# Side-chain replacements in a nanobody against platelet-activating factor acetylhydrolase IB subunit alpha1

The site on platelet-activating factor acetylhydrolase IB subunit alpha1 poses a problem of shape and desolvation. Its helices and strands present aromatic and aliphatic side chains interspersed with charged ones, and a nanobody must cover this uneven surface without crowding it or burying unpaired polar groups. All structures here are computed, and each change in binding is a model's prediction of interface quality rather than a measurement.

Target sequence: MSAESSNPAATPTPCEDTQGDGRWMSLHNGFVSYSKDKEPDVLFVGDSLVQLMHQFGIWRQLFSPLHCLNFGVGGDATQHVLWRLSNGELDNISPKVVVLWVGTNNHGHTAEQICGGIMAIVQVIHNKLPHAQTLVLGLLPRGKMPNPLRERNANVNKLVEDALSSLPYAHFLNVDPDHCFKAFKTSHYHMSSF

Starting nanobody: QVQLQESGGGLVQAGGSLRLSCAASGRFIIILASGWFRQAPGKEREFVAAIDWLFGATNYADSVKGRFTISRDNAKNTVYLQMNSLKPEDTAVYYCAALVISSSGKPTPYWGQGTQVTVSS

In silico complex, binder last:
Amino acid sequence: MSAESSNPAATPTPCEDTQGDGRWMSLHNGFVSYSKDKEPDVLFVGDSLVQLMHQFGIWRQLFSPLHCLNFGVGGDATQHVLWRLSNGELDNISPKVVVLWVGTNNHGHTAEQICGGIMAIVQVIHNKLPHAQTLVLGLLPRGKMPNPLRERNANVNKLVEDALSSLPYAHFLNVDPDHCFKAFKTSHYHMSSF
Amino acid sequence: QVQLQESGGGLVQAGGSLRLSCAASGRFIIILASGWFRQAPGKEREFVAAIDWLFGATNYADSVKGRFTISRDNAKNTVYLQMNSLKPEDTAVYYCAALVISSSGKPTPYWGQGTQVTVSS
Repeated sequence: MSAESSNPAATPTPCEDTQGDGRWMSLHNGFVSYSKDKEPDVLFVGDSLVQLMHQFGIWRQLFSPLHCLNFGVGGDATQHVLWRLSNGELDNISPKVVVLWVGTNNHGHTAEQICGGIMAIVQVIHNKLPHAQTLVLGLLPRGKMPNPLRERNANVNKLVEDALSSLPYAHFLNVDPDHCFKAFKTSHYHMSSF
Repeated sequence: QVQLQESGGGLVQAGGSLRLSCAASGRFIIILASGWFRQAPGKEREFVAAIDWLFGATNYADSVKGRFTISRDNAKNTVYLQMNSLKPEDTAVYYCAALVISSSGKPTPYWGQGTQVTVSS
């Protein structure tokens, strides 16, 4: 009886096969099988936003000696990722970095529940891969106008950033372009002085 | 180690154009943002333009908006700065810069060696 067993976002759950075609489990089994032949330095895991990283030019695979695996599954919520990582996707690899991006699809969950789900995933990663660093990407705003999902995703980010601040093995990254530009400018400004 | 290599600098007449390129190589995980700073003699280095890794969103210094365009080629790990309507005030050493996630998971800044751009009046 841990607190995670009462939070649906933190309870490992296979995705429902609403289409009747077994696609979700087939993708999962494919990731498990594919991982047996690879020695990745970096694992990407999450929902469709992770899956789409190939389309945004994960260009470092073209110029870098690092090997990467991408275990993004469209539509996944935290409990689905938690199930996959608890059921073989981590068993045959030892990446140095795990990039986690999940939570926007947790329909009907509170920000606190989603944070608990993300933290359960971080814990599973650390338990199975004690030498890996986990980079948790912040959720994006939903929609162009203020709405409850924009507020929920922003609240998740605040909760997750705070929860990760005490961990030496996991880090929060806000991927909002404005935050990235601010970090870029700040990181390089003082180094340009001669 | 990440290495950034600039190219495309040179001498150009006022009103002319140049295109700078910056290719990234080495061991890295993610380039979070890349872009350009410049430094004229006797002045502090200043931000010019940046593009983020995930969405390709762009950000420009006010002094170059409408004249400069940053873009990227994801397959080549290369970022470009198209500089149009150049003015003598644009004369500087242009530095490519990138904010990169290394194997430690920590964002780390990297600089290129710089390329001279000289705009004659």

Numbering runs sequentially along each chain, not by an antibody scheme. All replacements are in the binder, and each step modifies the running best, initially the starting design.

## 1. R27M, A97N

This pair scores level with the starting design, which is retained. In CDR1, Arg27 forms a salt bridge with target Asp41 and rests on Pro65, but also lies near the like-charged Lys96. Methionine gives up attraction and repulsion alike and only grazes target Leu66. In CDR3, Asn97 keeps alanine's contact with target Phe184 and trades His188 for a hydrogen bond to Ser187. Gains and losses may cancel.

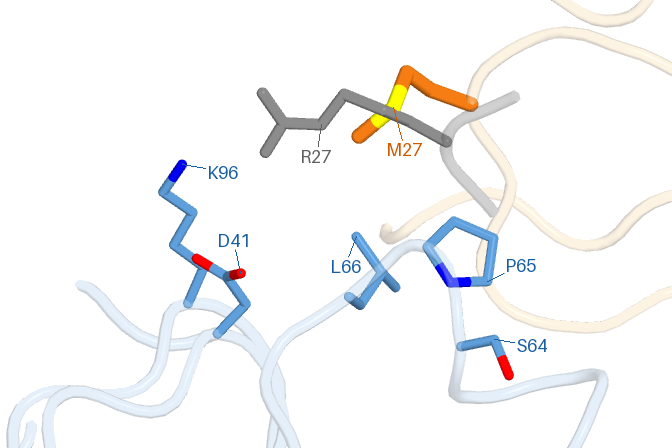
R27M near target Asp41, Pro65, Leu66 and Lys96, with the old side chain gray, the new one orange and target residues blue. Each close-up shows one of several predicted models, with close polar atoms joined by dashes; only those that persist from model to model count as bonds in the text.

## 2. R27Y, W53F, A97F, S104A

The variant scores far below the running best. The model cannot place it reliably, so its contacts are unknown. It removes the Arg27 salt bridge, shrinks the CDR2 ring that meets target Met53, and puts a phenyl ring where Ala97 fits against target Phe184 and His188. Ser104, in CDR3, has little contact to lose.

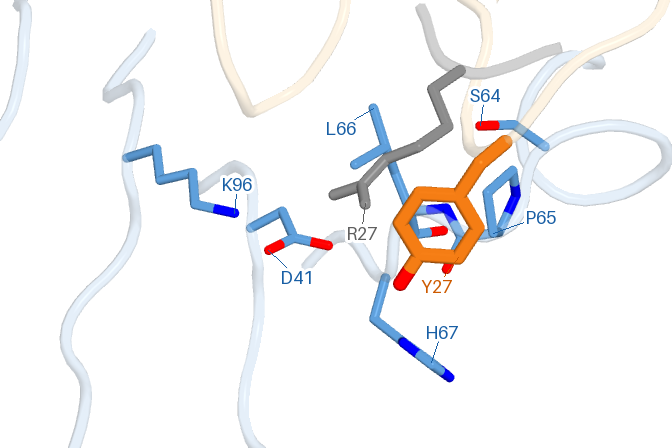
R27Y laid onto the earlier pose, near target Asp41, Pro65 and Lys96.

## 3. I29Q, A57I, N59I, L99G

These replacements are predicted to impair binding severely, and no dependable pose emerges. Glutamine brings a polar amide to the CDR1 position that meets target Val42 and Val97, while glycine removes the CDR3 side chain touching target Ala183 and Phe184. In CDR2, the isoleucines add bulk beside target Phe181 and preclude Asn59's hydrogen bond to target Lys185. Any of these could contribute.

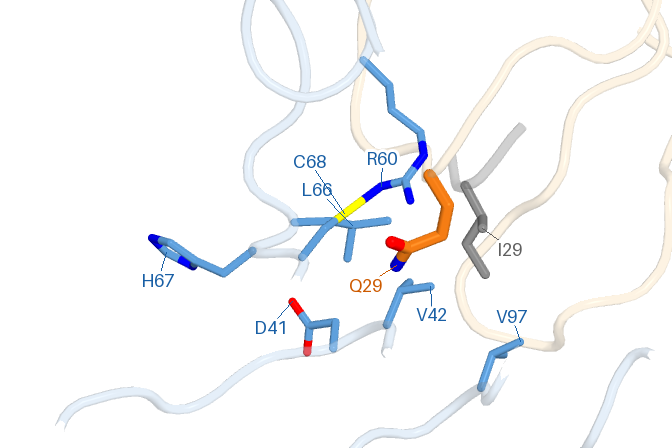
I29Q laid onto the earlier pose, near target Val42, Arg60 and Val97.

## 4. G105L, P109M

This CDR3 pair scores above the starting design and becomes the running best. Gly105 only skims the target, whereas leucine lies against Val97, Gln133 and His171 on its strands. Pro109 touches target Ser187, and the longer, flexible methionine also reaches Phe184 and Met191. Both plausibly bury more nonpolar surface, although their contributions cannot be separated.

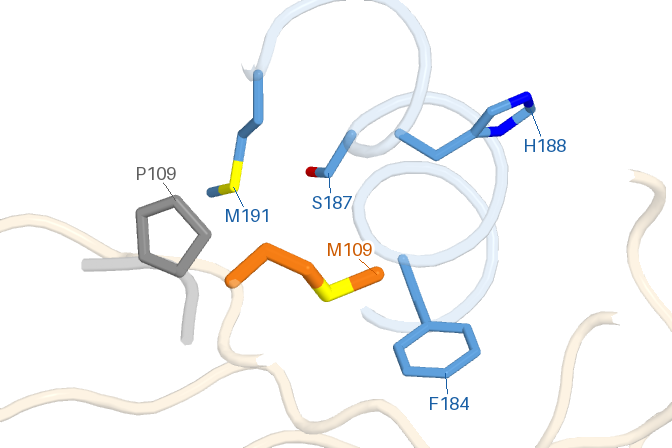
P109M with target Phe184, Ser187, His188 and Met191.

## 5. G26D, F28L, L54K, L99R

Predicted binding falls sharply, and the complex is too uncertain to interpret. Lysine and arginine put charges where CDR2 Leu54 meets target Met53 and Val175 and where Leu99 meets target Ala183 and Phe184, probably at a desolvation cost. CDR1 also loses the flexibility of Gly26 and the Phe28 ring beside target Trp59.

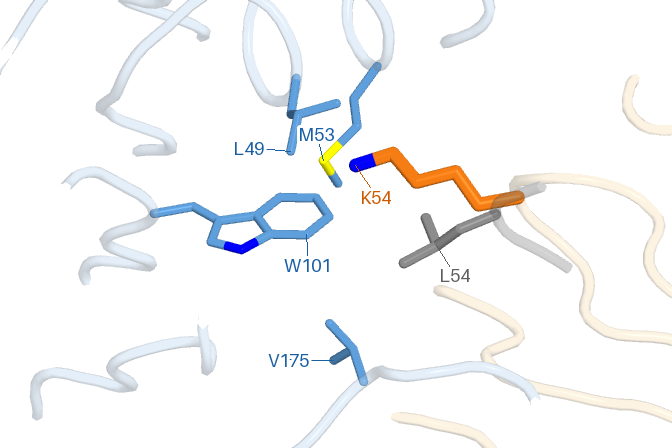
L54K laid onto the earlier pose, near target Met53, Trp101 and Val175.

## 6. G26L, I30V, D52R, A97L

The set scores well below the running best, without a credible docking geometry. In CDR2, long, cationic arginine replaces the short Asp52 beside target Pro177 and Phe181. Leucines add bulk near target Ser64 and Phe184, and valine shortens the CDR1 side chain touching target Leu137. Crowding is possible but unproven.

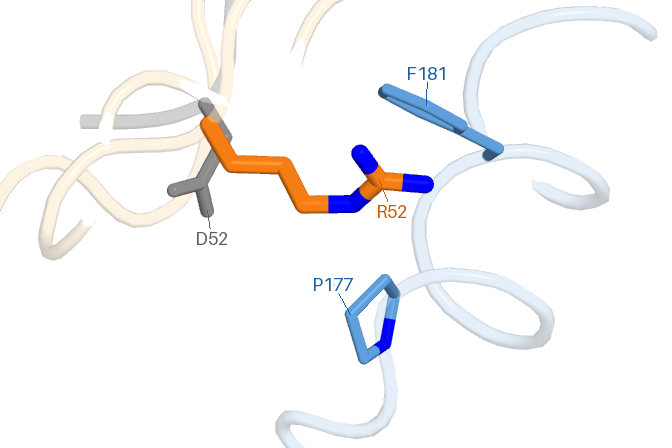
D52R beside target Pro177 and Phe181.

## 7. I29L, A97Y, L105Q, P107F

A large loss of binding is predicted, and the nanobody's placement is unresolved. The replacements alter the branching of Ile29 and make position 105 polar, disturbing two side chains that meet target Val97. They also add rings in CDR3 beside target Phe184 and Leu173.

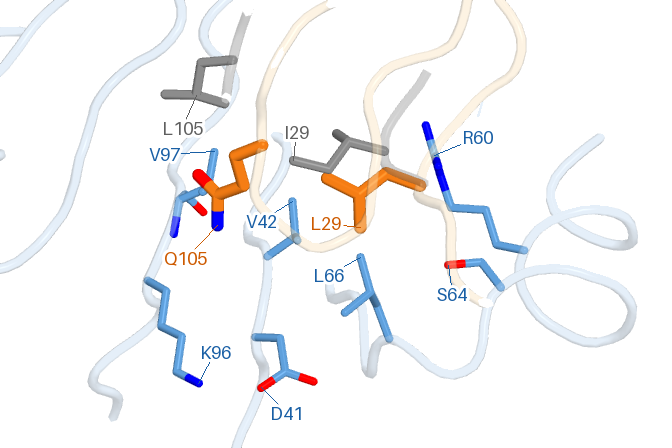
L105Q and I29L laid onto the earlier pose, near target Val42, Lys96 and Val97.

## 8. I29F, I51L, W53Y, L105V

This variant scores below the running best. Its pose shifts, and Phe29 merely brushes target Ser64 and Leu66, losing isoleucine's contacts with Val42 and Val97 and its backbone hydrogen bond to Arg60. The shorter Val105 makes no persistent contact, while CDR2 positions 51 and 53 remain peripheral. Release of the target's strands by both CDR1 and CDR3 is a likely cause.

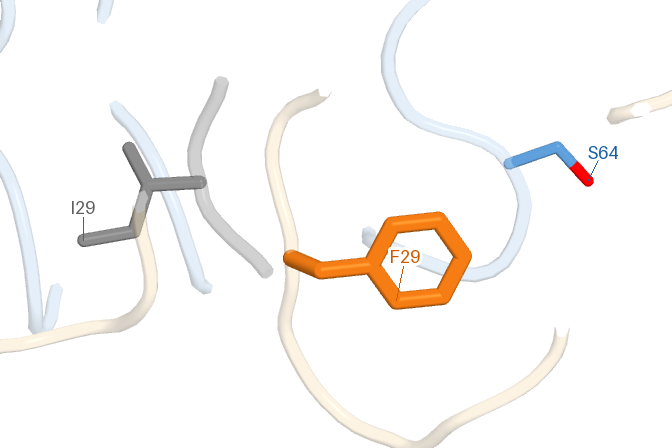
I29F near target Ser64, with the old binder laid onto the new pose.

## 9. G26F, L32V, G35S, I51M

Together these are predicted to impair binding greatly. In CDR1, Val32 scarcely reaches target Leu173 and Cys180, which leucine covers, and Phe26 finds no stable partner. Ser35 gains contact with target Phe184, and Met51 stays marginal. The binder moves, pulling Ile29 off target Val42 and Val97, which may explain part of the loss.

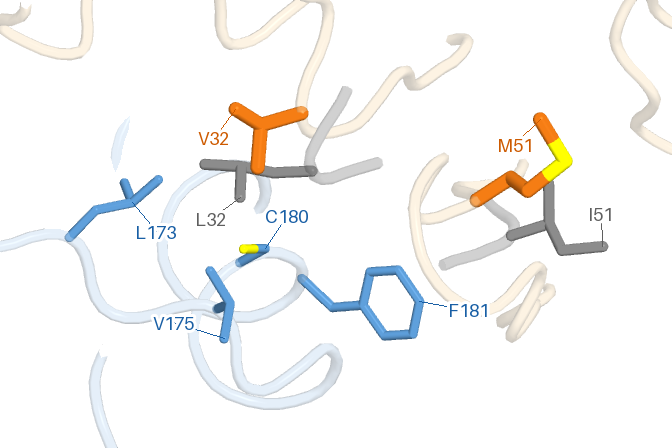
L32V and I51M with target Leu173, Val175, Cys180 and Phe181.

## 10. T58L, L99N

The pair scores lower than the running best. Position 58 in CDR2 only grazes target Phe181 with either side chain, which points tentatively to position 99. There, polar asparagine loses target Ala183 and most of its contact with Phe184. The pose also shifts, separating binder Ile29 from target Val42 and binder Leu32 from target Cys180.

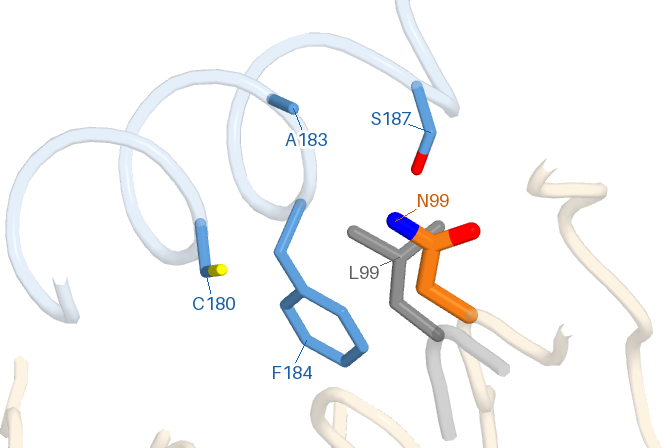
L99N with target Cys180, Ala183, Phe184 and Ser187.

## 11. I30L, A33V, D52S, T108E

These replacements are predicted to improve binding, and all are carried forward. In CDR1, Val33 extends alanine's contact with target Phe184 to Cys180 and Phe181, and position 30 switches from target Leu137 to Met53. Ser52 stays against target Phe181 but loses Pro177, and position 108 in CDR3 remains off the interface. Fuller packing and removal of a carboxylate from a nonpolar face are both plausible benefits.

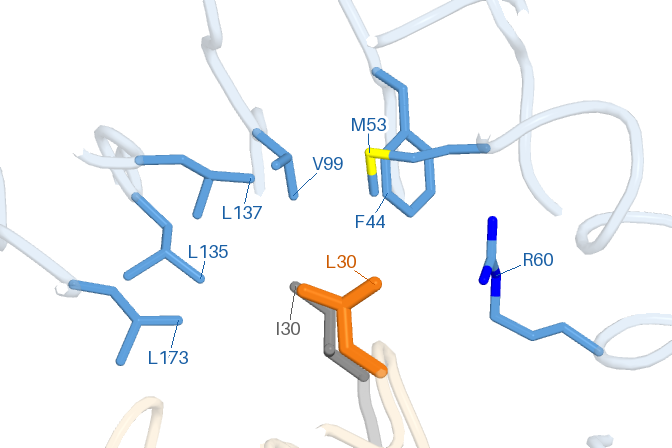
I30L with target Phe44, Met53 and Leu137.

## 12. L30M, L32R, A50I, L105I

The result scores far below the new running best. Met30 leaves target Met53 and only skims Phe44 and Leu137. Arg32 keeps target Leu173 and hydrogen-bonds to the Asn174 backbone, but abandons Cys180 and brings charge to a hydrophobic patch. Ile50 in CDR2 and Ile105 keep their predecessors' partners, so the contacts reveal no cost there.

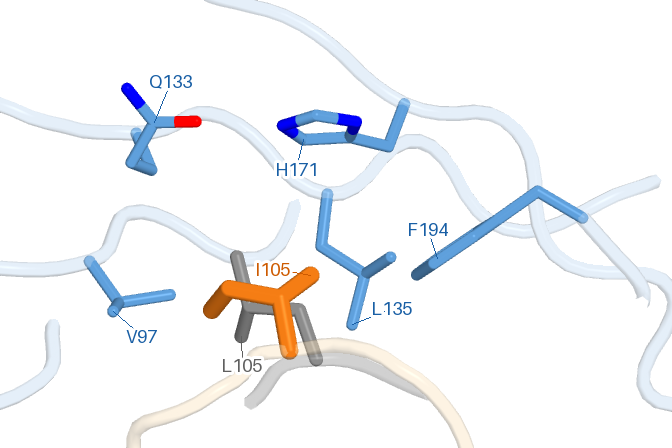
L105I with target Val97, Gln133, Leu135 and His171.

## 13. F28Y, S34M, L54I, S103L

This combination scores above the running best and replaces it. In CDR3, Ser103 has no lasting contact, whereas leucine reaches target Leu66 and Lys96, whose long aliphatic stem can suit a nonpolar partner. Ile54 adds target Met53 to Phe56, and Tyr28 keeps target Arg60 while exchanging Trp59 for Ser64. Position 34 in CDR1 remains marginal. Wider hydrophobic coverage probably helps, but no replacement is isolated.

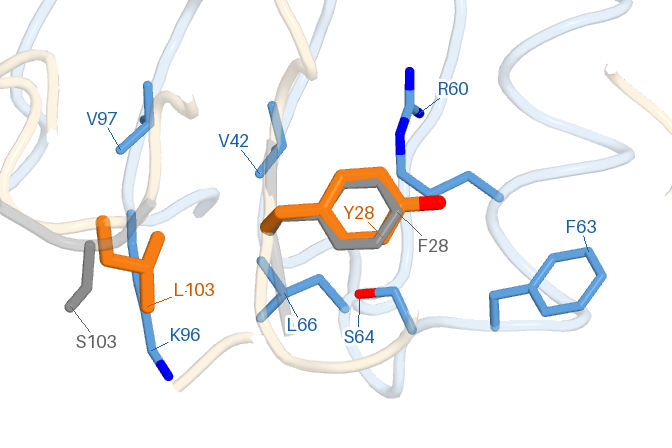
F28Y and S103L with target Arg60, Ser64, Leu66 and Lys96.

## 14. A50Y, I51F, L99W, L105I

Binding is predicted to suffer badly. Tyr50 keeps target Phe181 and Phe184 and adds a hydrogen bond to the Pro177 backbone, but Phe51 and Trp99 contribute almost no contact. Ile105 retains leucine's partners. Meanwhile, binder Gly26 loses its hydrogen bonds to target Phe63 and Ser64, and binder Tyr28 leaves target Arg60, suggesting that the added bulk unseats CDR1.

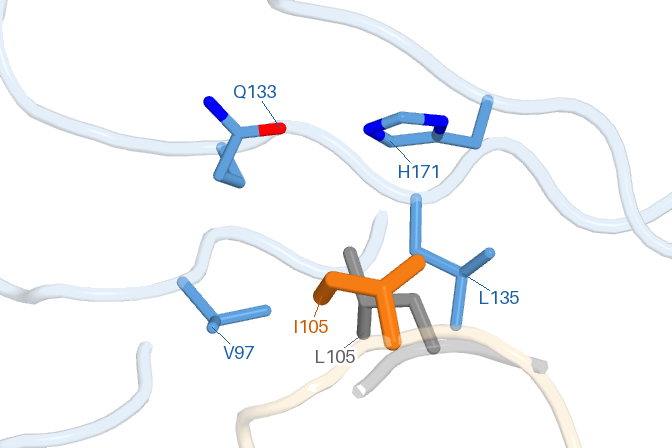
L105I beside target Val97, Gln133, Leu135 and His171.

## 15. R27W, S52W, W53T, A97F

The variant scores beneath the running best. Trp27 covers target Pro65 and Leu66, and Trp52 adds target Leu140 and a hydrogen bond to the Val175 backbone. Phe97 stays on target Phe184, but Thr53 loses Phe56. As the pose shifts, binder Tyr28 and Ile29 release target Arg60, and binder Leu30 leaves target Phe44, apparently outweighing the gains.

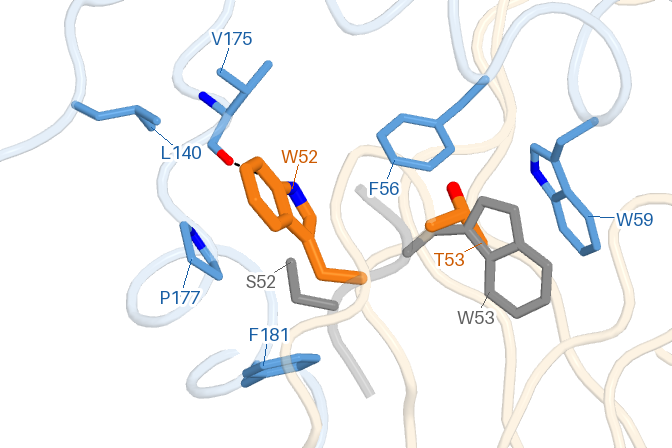
S52W and W53T with target Phe56, Leu140, Val175, Pro177 and Phe181.

## 16. M34L, S52F, T58Q, P107W

These changes are predicted to impair binding. Trp107 spreads over target Leu173, Asn174, His179, Cys180 and Ala183, where proline hardly makes contact, and Phe52 adds target Cys180. Positions 34 and 58 stay peripheral. However, binder Gly26 loses its backbone hydrogen bond with target Phe63, and binder Leu30 leaves target Phe44. The new rings seem to gain contact at the expense of CDR1.

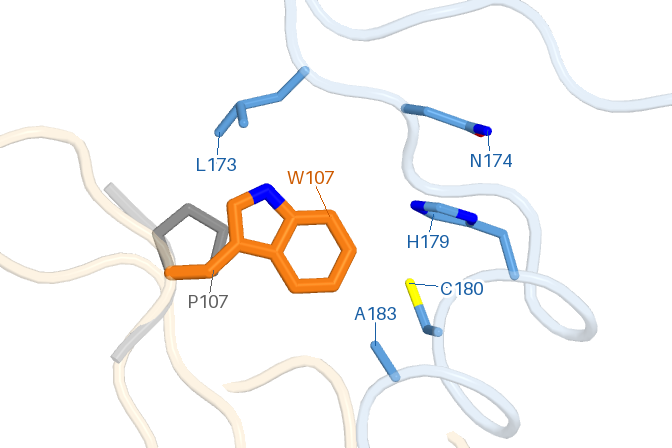
P107W with target Leu173, Asn174, His179, Cys180 and Ala183.

## 17. L30V, L32I, L99Y, L105S

This set scores much lower than the running best. Small, polar Ser105 loses target Val97 and only brushes Gln133 and His171, while Val30 moves from target Phe44 to Phe63. Ile32 keeps target Cys180 and Tyr99 meets Ala183, but CDR1 loses contacts with target Arg60 and Ser64. Reduced packing on the strands is a likely contributor.

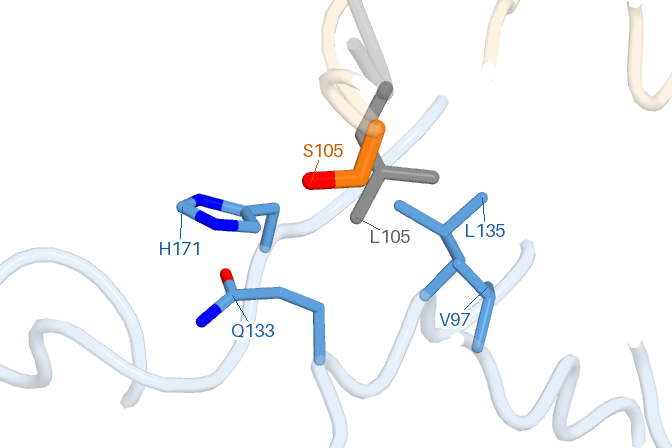
L105S with target Val97, Gln133, Leu135 and His171.

## 18. L32V, G35S, I54N, F55W

The model predicts a steep drop in binding and offers no trustworthy pose. Asparagine puts an amide where Ile54 meets target Met53 and Phe56, and tryptophan enlarges the CDR2 ring lodged among target Trp101, Leu140 and Pro177. L32V and G35S also feature in the heavy loss at step 9, so the cause remains ambiguous.

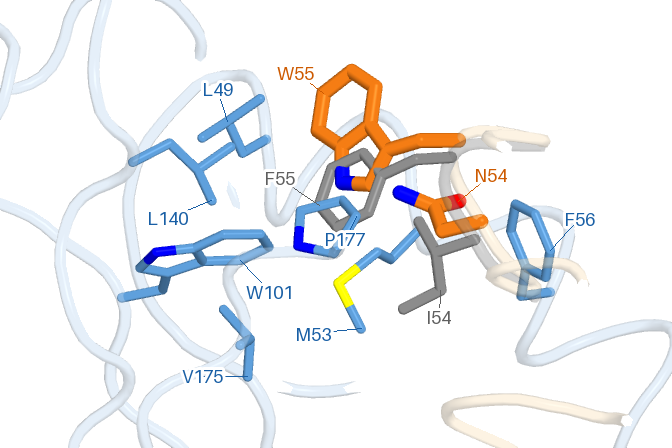
F55W and I54N laid onto the earlier pose, near target Met53, Phe56, Trp101 and Pro177.

## Final design and requirements of the site

The best design comes from step 13 and carries the replacements of steps 4, 11 and 13. It scores far above the start, with a confidently predicted interface.

Final nanobody: QVQLQESGGGLVQAGGSLRLSCAASGRYILILVMGWFRQAPGKEREFVAAISWIFGATNYADSVKGRFTISRDNAKNTVYLQMNSLKPEDTAVYYCAALVISLSLKPEMYWGQGTQVTVSS

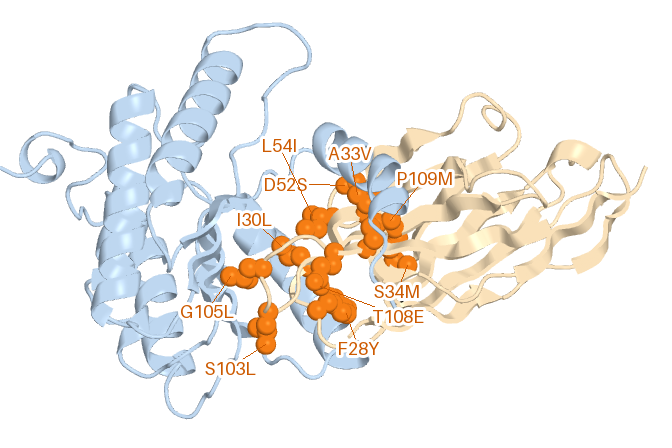
The final complex, with the target pale blue, the binder pale orange and side chains that differ from the start as orange spheres.

The predictions favor close hydrophobic coverage of the target's Phe181–Phe184 helix by binder Val33, Ala50, Met109 and framework Phe37 and Phe47, with Asn59 hydrogen-bonding to target Lys185. On and beside the target's strands, they favor aliphatic side chains: binder Ile29, Leu30, Leu103 and Leu105. In CDR2, Trp53, Ile54 and Phe55 supply nonpolar partners for target Met53, Phe56 and Trp101. CDR1 also appears to need its seat along target Arg60 to Ser64, held by Tyr28 and the backbones of Gly26 and Ile29.

The predictions disfavor polar or charged residues at binder positions 29, 32, 54, 99 and 105, and bulky ones at 50, 52 and 97. Even conservative replacements of Leu32 or Leu105 appear only in lower-scoring variants. Because replacements are always tested in groups, these preferences are inferences. Above all, the predictions suggest avoiding added contacts that displace CDR1.